# A helical minibinder on ribosomal protein uS10

The starting design was a 75-residue helical minibinder, set against uS10, a small ribosomal subunit protein from the TACK group of archaea.

Target: MTEILRIELVSVNPESLEKVSRMFKEIADKMGVRVKGPIPLPTKRLRVTALRNPSGEGTNRYDKYELRIHKRIIDIPNPDERYIRSIMGITLPDDVKISIVLM

Starting design: SIRLLVYLLQFIRNNQKIGRRIYRMIERDEEKGKSYEEILRDLKELYEEVRPELSEESRRIVEKMIEMYEREVAQ

Modelled complex:
């Protein structure tokens, strides 16, 4: 009966993602909490095609943009209530999204 | 319970100000030794106060927290 707390961190900014991942890891290390990760997951690439100039006449011109979405996970087996309470105080930057699942 | 704390953490990600307010209310009630029934009443009262400011997702999370307390009270 092992519960695993999974923290998924997603960002388009790899520097912000690294900083936040380190924060969760450092808190765990200070408290002696066993963690697996942060594990980098494959970067998702989204391609967006946008019309650069409004079409009125002639040939349309398009710009192609690539959005890179970086993802990391941290697994905490048998999570301690003290750890969960300690991470509730973390303020995340706006460019990092977090998803928390208890498995 | 761990599950309650996970719901609360998820809620704080949706609304930090109200989420921290809910967390502090629960923490204070626990320190005072309040029963699950008393905490449930406090949570419902606070939820009614803040509900208009909450997104649908945030409302759903609080309602799951309420369901957990109702289950504990029914035991």
């Amino acid at each position: 009966m092992t519960e695993i707390l999974r923290i998924e961190l997603v960002s388009v900014n790899p520097e912000s993602l690294e900083k936040v991942s380190r924060m969760f890891k450092e808190i765990a290390d200070k408290m002696g909490v066993r963690v697996k990760g942060p594990i980098p997951l494959p970067t998702k690439r989204l391609r967006v095609t946008a019309l650069r100039n409004p079409s009125g006449e002639g040939t349309n011109r398009y710009d192609k943009y690539e959005l890179r979405i970086h993802k990391r996970i941290i697994d905490i087996p048998n999570p301690d209530e003290r750890y969960i309470r300690s991470i509730m105080g973390i303020t995340l930057p706006d460019d990092v999204k977090i998803s928390i699942v208890l498995m | 319970s761990i599950r309650l704390l996970v719901y609360l953490l998820q809620f704080i990600r949706n609304n930090q100000k109200i989420g921290r307010r809910i967390y502090r209310m629960i923490e204070r009630d626990e320190e005072k030794g309040k029963s699950y029934e008393e905490i449930l009443r406090d949570l419902k009262e606070l939820y009614e106060e803040v509900r208009p400011e909450l997104s649908e997702e945030s409302r759903r999370i609080v309602e799951k927290m309420i369901e957990m307390y109702e289950r504990e009270v029914a035991q």

The binder's first helix lay along a largely hydrophobic surface. Its Ile2, Leu5, Val6, Leu8, Leu9 and Ile12 covered a patch that included the target's helical Ile84, Ile87 and Met88 and its strand residues Leu5, Ile100 and Leu102. Binder Gln10 hydrogen-bonded to the backbone of target Ile100. From the second helix, Tyr23 rested on target Met88 and Glu30 formed a salt bridge with target Arg85.

All structures and outcomes here came from computation, and none from a laboratory measurement. Each design was compared with the best one so far, called the reference, and swaps are always in the binder.

## The first helix and its neighbors

Engineered into the starting design, Ser1→Lys + Ile2→Asn was predicted to loosen binding greatly. No reliable bound arrangement emerged. Ser1 had hydrogen-bonded to the backbone at the contact with target Glu81, while Ile2 had lain against target Pro79, Ile84 and Leu102. Polar asparagine plausibly suited that greasy spot poorly, though the swaps were not tested apart.

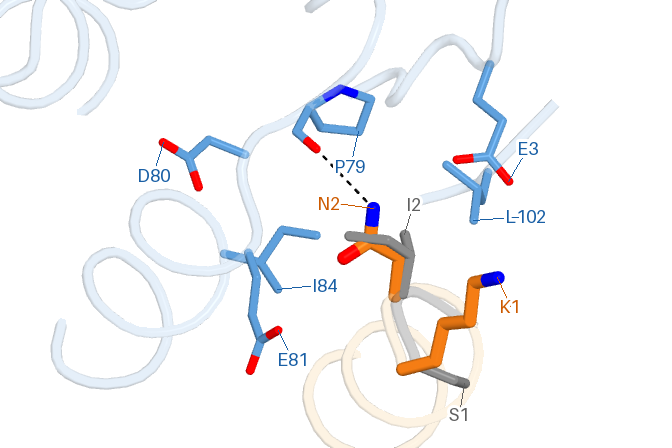
Ile2→Asn and Ser1→Lys near target Pro79, Glu81, Ile84 and Leu102, with old side chains gray, new ones orange and target residues blue. Only one of the repeated predictions is pictured each time, with dashes for its possible hydrogen bonds; the description keeps to bonds found in a majority of the models.

Introducing Ser1→Asp + Leu5→Lys was expected to lower binding sharply, and again the binder found no dependable placement. Its Leu5 had nestled among target Glu81, Ile84, Arg85 and Met88. Lysine may have brought a charge into hydrophobic packing, and aspartate may have been repelled by Glu81.

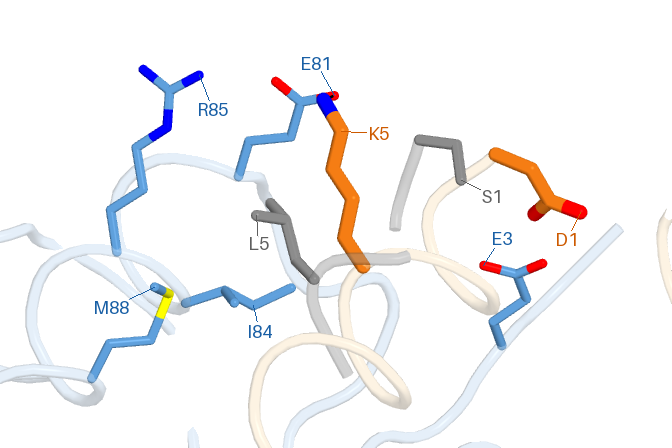
Leu5→Lys and Ser1→Asp beside target Glu81, Ile84, Arg85 and Met88.

For Tyr23→Phe, the computed verdict was neutral. The ring stayed on target Met88 and also met Arg85, suggesting that the hydroxyl was dispensable. The reference remained unchanged.

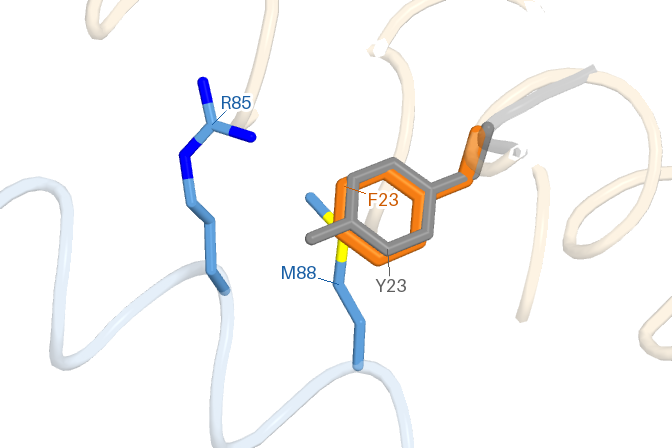
Tyr23→Phe beside target Arg85 and Met88.

Built into the reference, Ile2→Tyr + Leu8→Phe + Leu9→Glu was predicted to weaken binding severely, leaving no trustworthy complex. Binder Leu9 had sat among target Ile87, Met88 and Ile100, where burying a carboxylate would be costly. The new rings, replacing contacts with target Pro79 and Met88 respectively, could also have contributed.

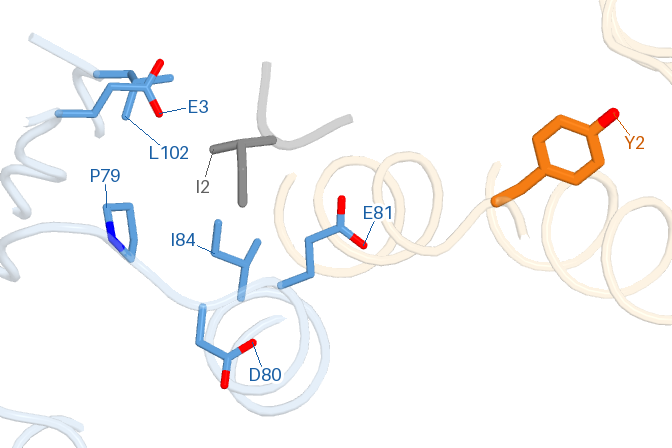
Ile2→Tyr, laid onto the earlier design's pose, near target Pro79, Glu81, Ile84 and Leu102.

## Around target Met88 and the neighboring strands

Introducing Ile12→Val + Lys34→Ala + Met68→Leu was expected to raise binding, and this design became the reference. Valine kept the contact with target Met88, while the other two positions had no consistent target contact before or after. Binder Leu9 now reached target Ile84 and Arg13 bonded to the Met88 backbone, although binder Leu5 left Met88. The helix may have settled differently, but no one swap could be credited.

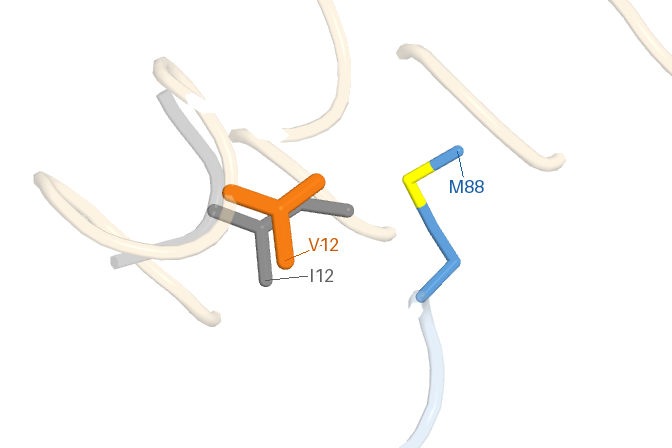
Ile12→Val next to target Met88.

The Leu8→Tyr + Arg13→Trp design was judged strongly destabilizing for predicted binding, with no convincing docked structure. Leu8 had rested on target Met88, and Arg13 had hydrogen-bonded to the backbone of target Ile87, Met88 and Ile90. Tryptophan could hardly reproduce that network, and either ring may have been too bulky.

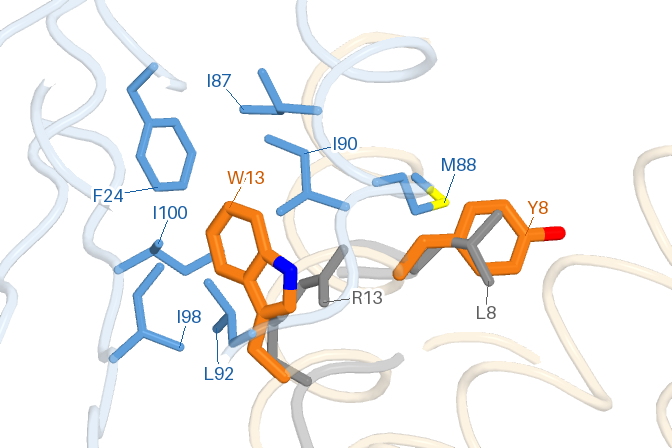
Arg13→Trp and Leu8→Tyr among target Phe24, Ile87, Met88, Ile90 and Ile98.

Placed in the reference, Val6→Thr + Arg20→Phe roughly preserved predicted binding and was not retained. Threonine only grazed target Leu5 and Leu102, which valine had packed against. Phenylalanine traded arginine's hydrogen bonds with target Gly89 and Thr91 for contact with Met88 and Gly89. Both changes may have been mild, or they may have offset each other.

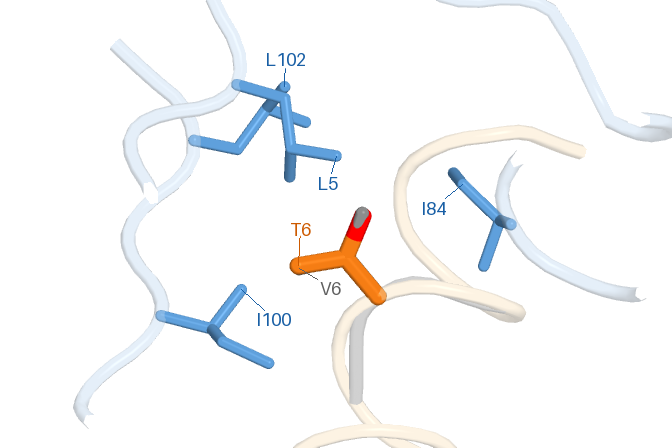
Val6→Thr facing target Leu5, Ile84, Ile100 and Leu102.

Introducing Val6→Tyr + Glu30→Ser was expected to cut binding steeply, and no credible pose remained. Tyrosine may have crowded valine's place against target Leu5 and Leu102. Serine, short and uncharged, could not replace the salt bridge to target Arg85.

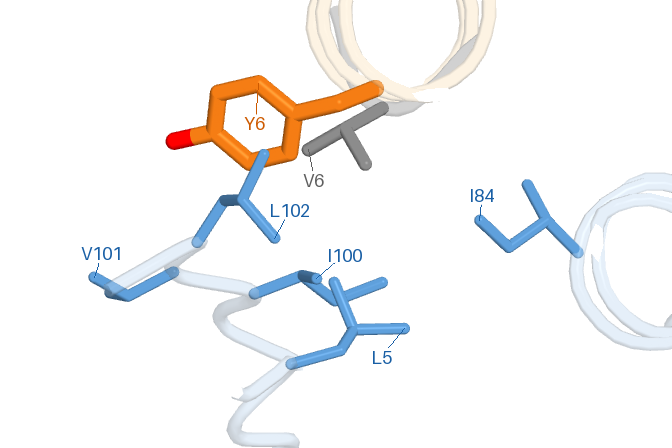
Val6→Tyr beside target Leu5, Ile100, Val101 and Leu102.

For Leu5→Tyr + Leu9→Trp + Arg20→Gln, the computed verdict was heavily destabilizing, with the binder's position left uncertain. Both leucines had touched target Ile84, so larger rings may have held the helix off the surface. The swap at position 20 also removed the arginine that had bonded to target Gly89 and Thr91.

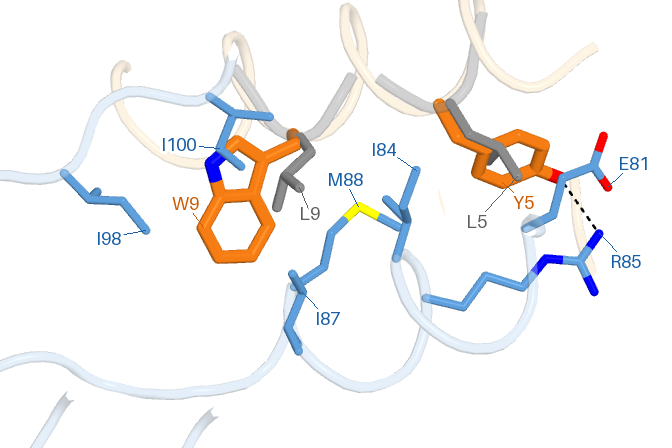
Leu9→Trp and Leu5→Tyr against target Ile84, Arg85, Ile87, Met88 and Ile100.

## The target loop from Ile90 to Leu92

Engineered into the reference, Arg13→Met + Tyr23→Phe was predicted to tighten binding, and both swaps were carried forward. Methionine gave up arginine's backbone bonds but packed against target Leu92 and Ile100 as well as Ile98. Phe23 again touched target Arg85 and Met88. Binder Gln16 and Arg20 gained bonds to the backbone of target Leu92 and Ile90, respectively. Since Tyr23→Phe alone had been neutral in the starting design, a flexible nonpolar chain at position 13 was the likelier cause.

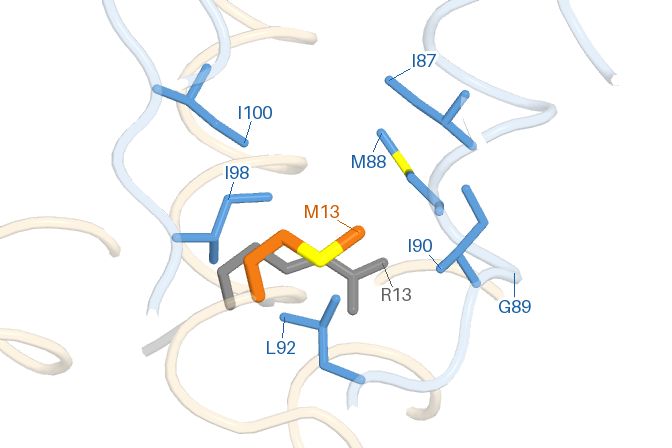
Arg13→Met among target Ile87, Ile90, Leu92, Ile98 and Ile100.

Introducing Arg20→Lys + Ser58→Asn was expected to strengthen binding, giving a new reference. Lysine simply lay against target Gly89, without arginine's hydrogen bonds to Gly89, Ile90 and Thr91, and binder Met13 slipped off target Ile100. Position 58 stayed clear of the target. These contacts did not explain the gain.

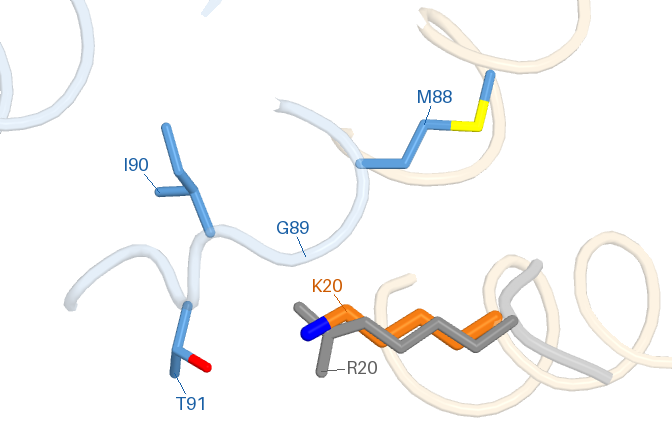
Arg20→Lys beside target Met88, Gly89, Ile90 and Thr91.

The single swap Phe11→Leu was computed to be stabilizing for binding and joined the reference. Neither side chain made lasting contact with the target. However, binder Gln10 gained packing on target Ser99, Gln16 on target Leu92, and Lys20 bonded to the backbone of target Ile90. The effect was presumably indirect, perhaps through how the binder's helices fitted together.

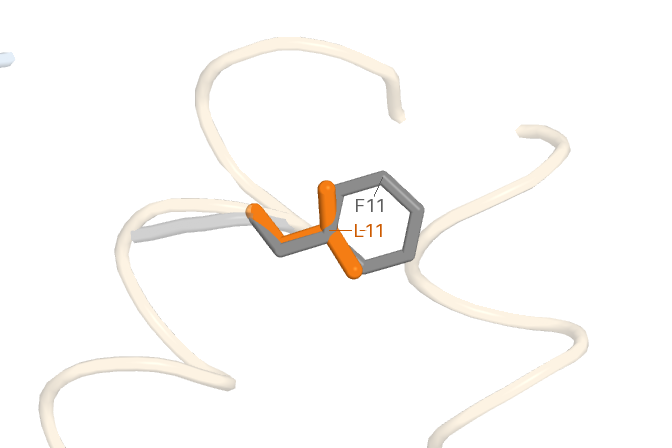
Phe11→Leu, with no target residue close enough to be drawn.

Built into the reference, Val6→Phe + Met13→Trp + Gln16→Trp was predicted to loosen binding markedly. Phe6 reached further along the target strand to Val101, and Trp13 reached target Phe24 and Ile87. But Trp16 lost glutamine's bonds to the backbone of target Ile90 and Leu92, and binder Gln10 lost its own to target Ile98 and Ile100. Extra hydrophobic contact apparently did not make up for those hydrogen bonds.

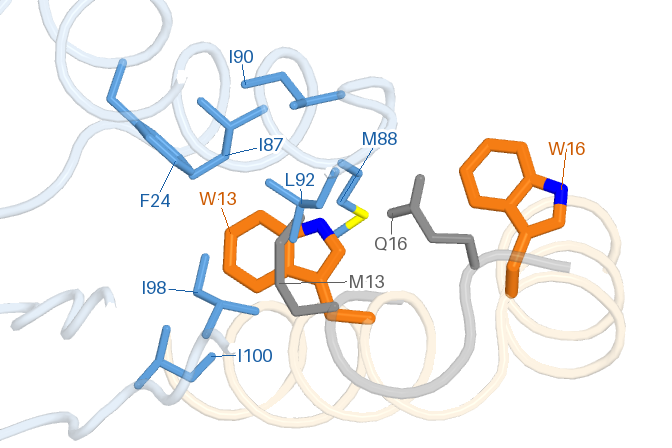
Met13→Trp and Gln16→Trp near target Phe24, Ile87, Met88, Ile90 and Leu92.

## Along the target strand from Leu102 to Ile98

Introducing Ile2→Leu left predicted binding essentially intact, so the reference kept isoleucine. Leucine stayed on target Pro79 and exchanged Ile84 for Leu102. This end of the patch seemed to accept either branched hydrocarbon shape.

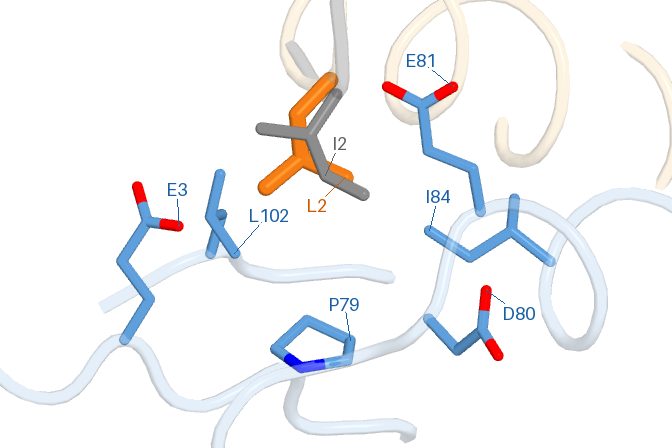
Ile2→Leu near target Pro79, Ile84 and Leu102.

For Val6→Ile + Gln10→Tyr, the computed verdict was destabilizing. Isoleucine kept valine's contacts with target Leu5 and Leu102. Tyrosine still touched target Ile100 but lost the backbone bonds to Ile98 and Ile100, the more probable source of the drop. A glutamine amide can both donate and accept hydrogen bonds, which suits an exposed strand edge.

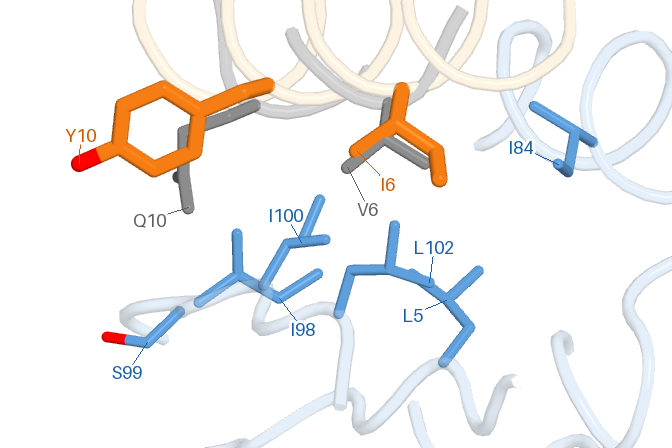
Val6→Ile and Gln10→Tyr along target Leu5, Ile98, Ser99, Ile100 and Leu102.

Placed in the reference, Leu8→Tyr + Met13→Phe + Asn14→Leu was predicted to weaken binding greatly. Tyr8 remained on target Met88, Phe13 extended to target Phe24 and Ile90, and Leu14 lost a faint touch on target Ile98. Despite a new salt bridge between binder Glu27 and target Arg85, binder Gln10 and Gln16 lost their bonds to target Ile98 and Leu92. The rings may have nudged both glutamines out of position.

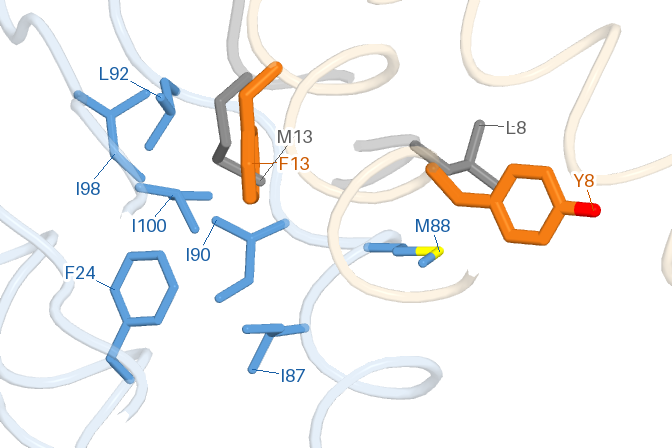
Met13→Phe and Leu8→Tyr near target Phe24, Met88, Ile90, Leu92 and Ile98.

## The second helix against the target helix and loop

Introducing Gln16→Asn + Glu30→Gln was expected to lower binding substantially. Asparagine, one methylene shorter, no longer reached target Ile90 and Leu92, and neutral Gln30 only brushed target Arg85. Binder Lys20 also let go of the target loop. Length at one position and charge at the other may both have mattered.

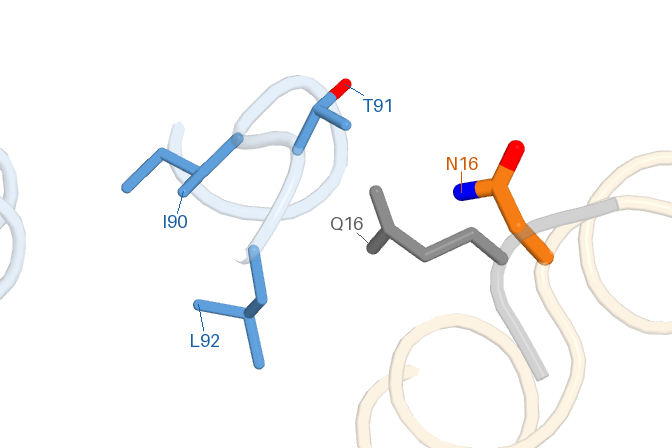
Gln16→Asn beside target Ile90, Thr91 and Leu92.

The Met13→Gln + Phe23→Ser design was judged strongly destabilizing for predicted binding. Gln13 kept target Ile98 but lost Leu92 and Ile100, while Ser23 left target Arg85 and scarcely reached Met88. Binder Gln10 and Gln16 again lost backbone bonds. Both polar replacements probably left hydrophobic surface poorly covered.

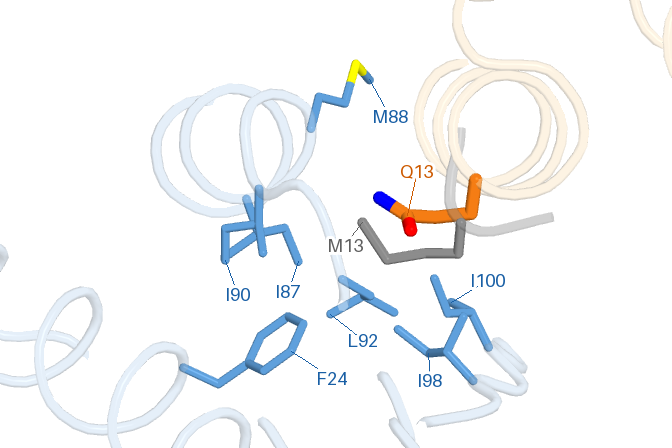
Met13→Gln among target Ile87, Ile90, Leu92, Ile98 and Ile100.

## What the target wants

The best design was the reference that took on Phe11→Leu. It also carried Ile12→Val + Arg13→Met + Arg20→Lys + Tyr23→Phe + Lys34→Ala + Ser58→Asn + Met68→Leu. It was predicted to bind far better than the start, with a confidently modelled interface.

Best design: SIRLLVYLLQLVMNNQKIGKRIFRMIERDEEKGASYEEILRDLKELYEEVRPELSEENRRIVEKMIELYEREVAQ

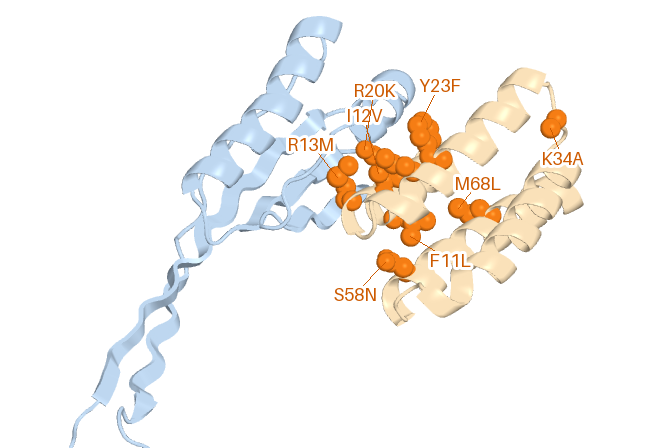
The whole final complex, with the target pale blue, the binder pale orange and side chains that differ from the start as orange spheres.

The predictions favored modest aliphatic side chains along the binder's first helix: isoleucine or leucine at 2, leucine at 5, 8 and 9, and valine at 6 and 12. These covered the target patch running from Pro79 and Leu102 to Met88 and Ile100. Flexible methionine was preferred at binder position 13, against target Leu92, Ile98 and Ile100, and an aromatic ring at 23, over target Arg85 and Met88.

Around that core, they favored binder Gln10 bonding to the backbone of target Ile98 and Ile100, Gln16 bonding to that of Ile90 and Leu92, and Glu30 pairing with target Arg85. Position 20 appeared more tolerant, with lysine in the best design, and leucine helped at 11 without touching the target.

The predictions argued against charges at binder positions 5 and 9, new aromatic rings on the first helix's binding face, polar replacements for Met13 and Phe23, and loss of the glutamine bonds or the salt bridge. Most of these changes came in combinations, so the overall pattern was firmer than the case against any single swap.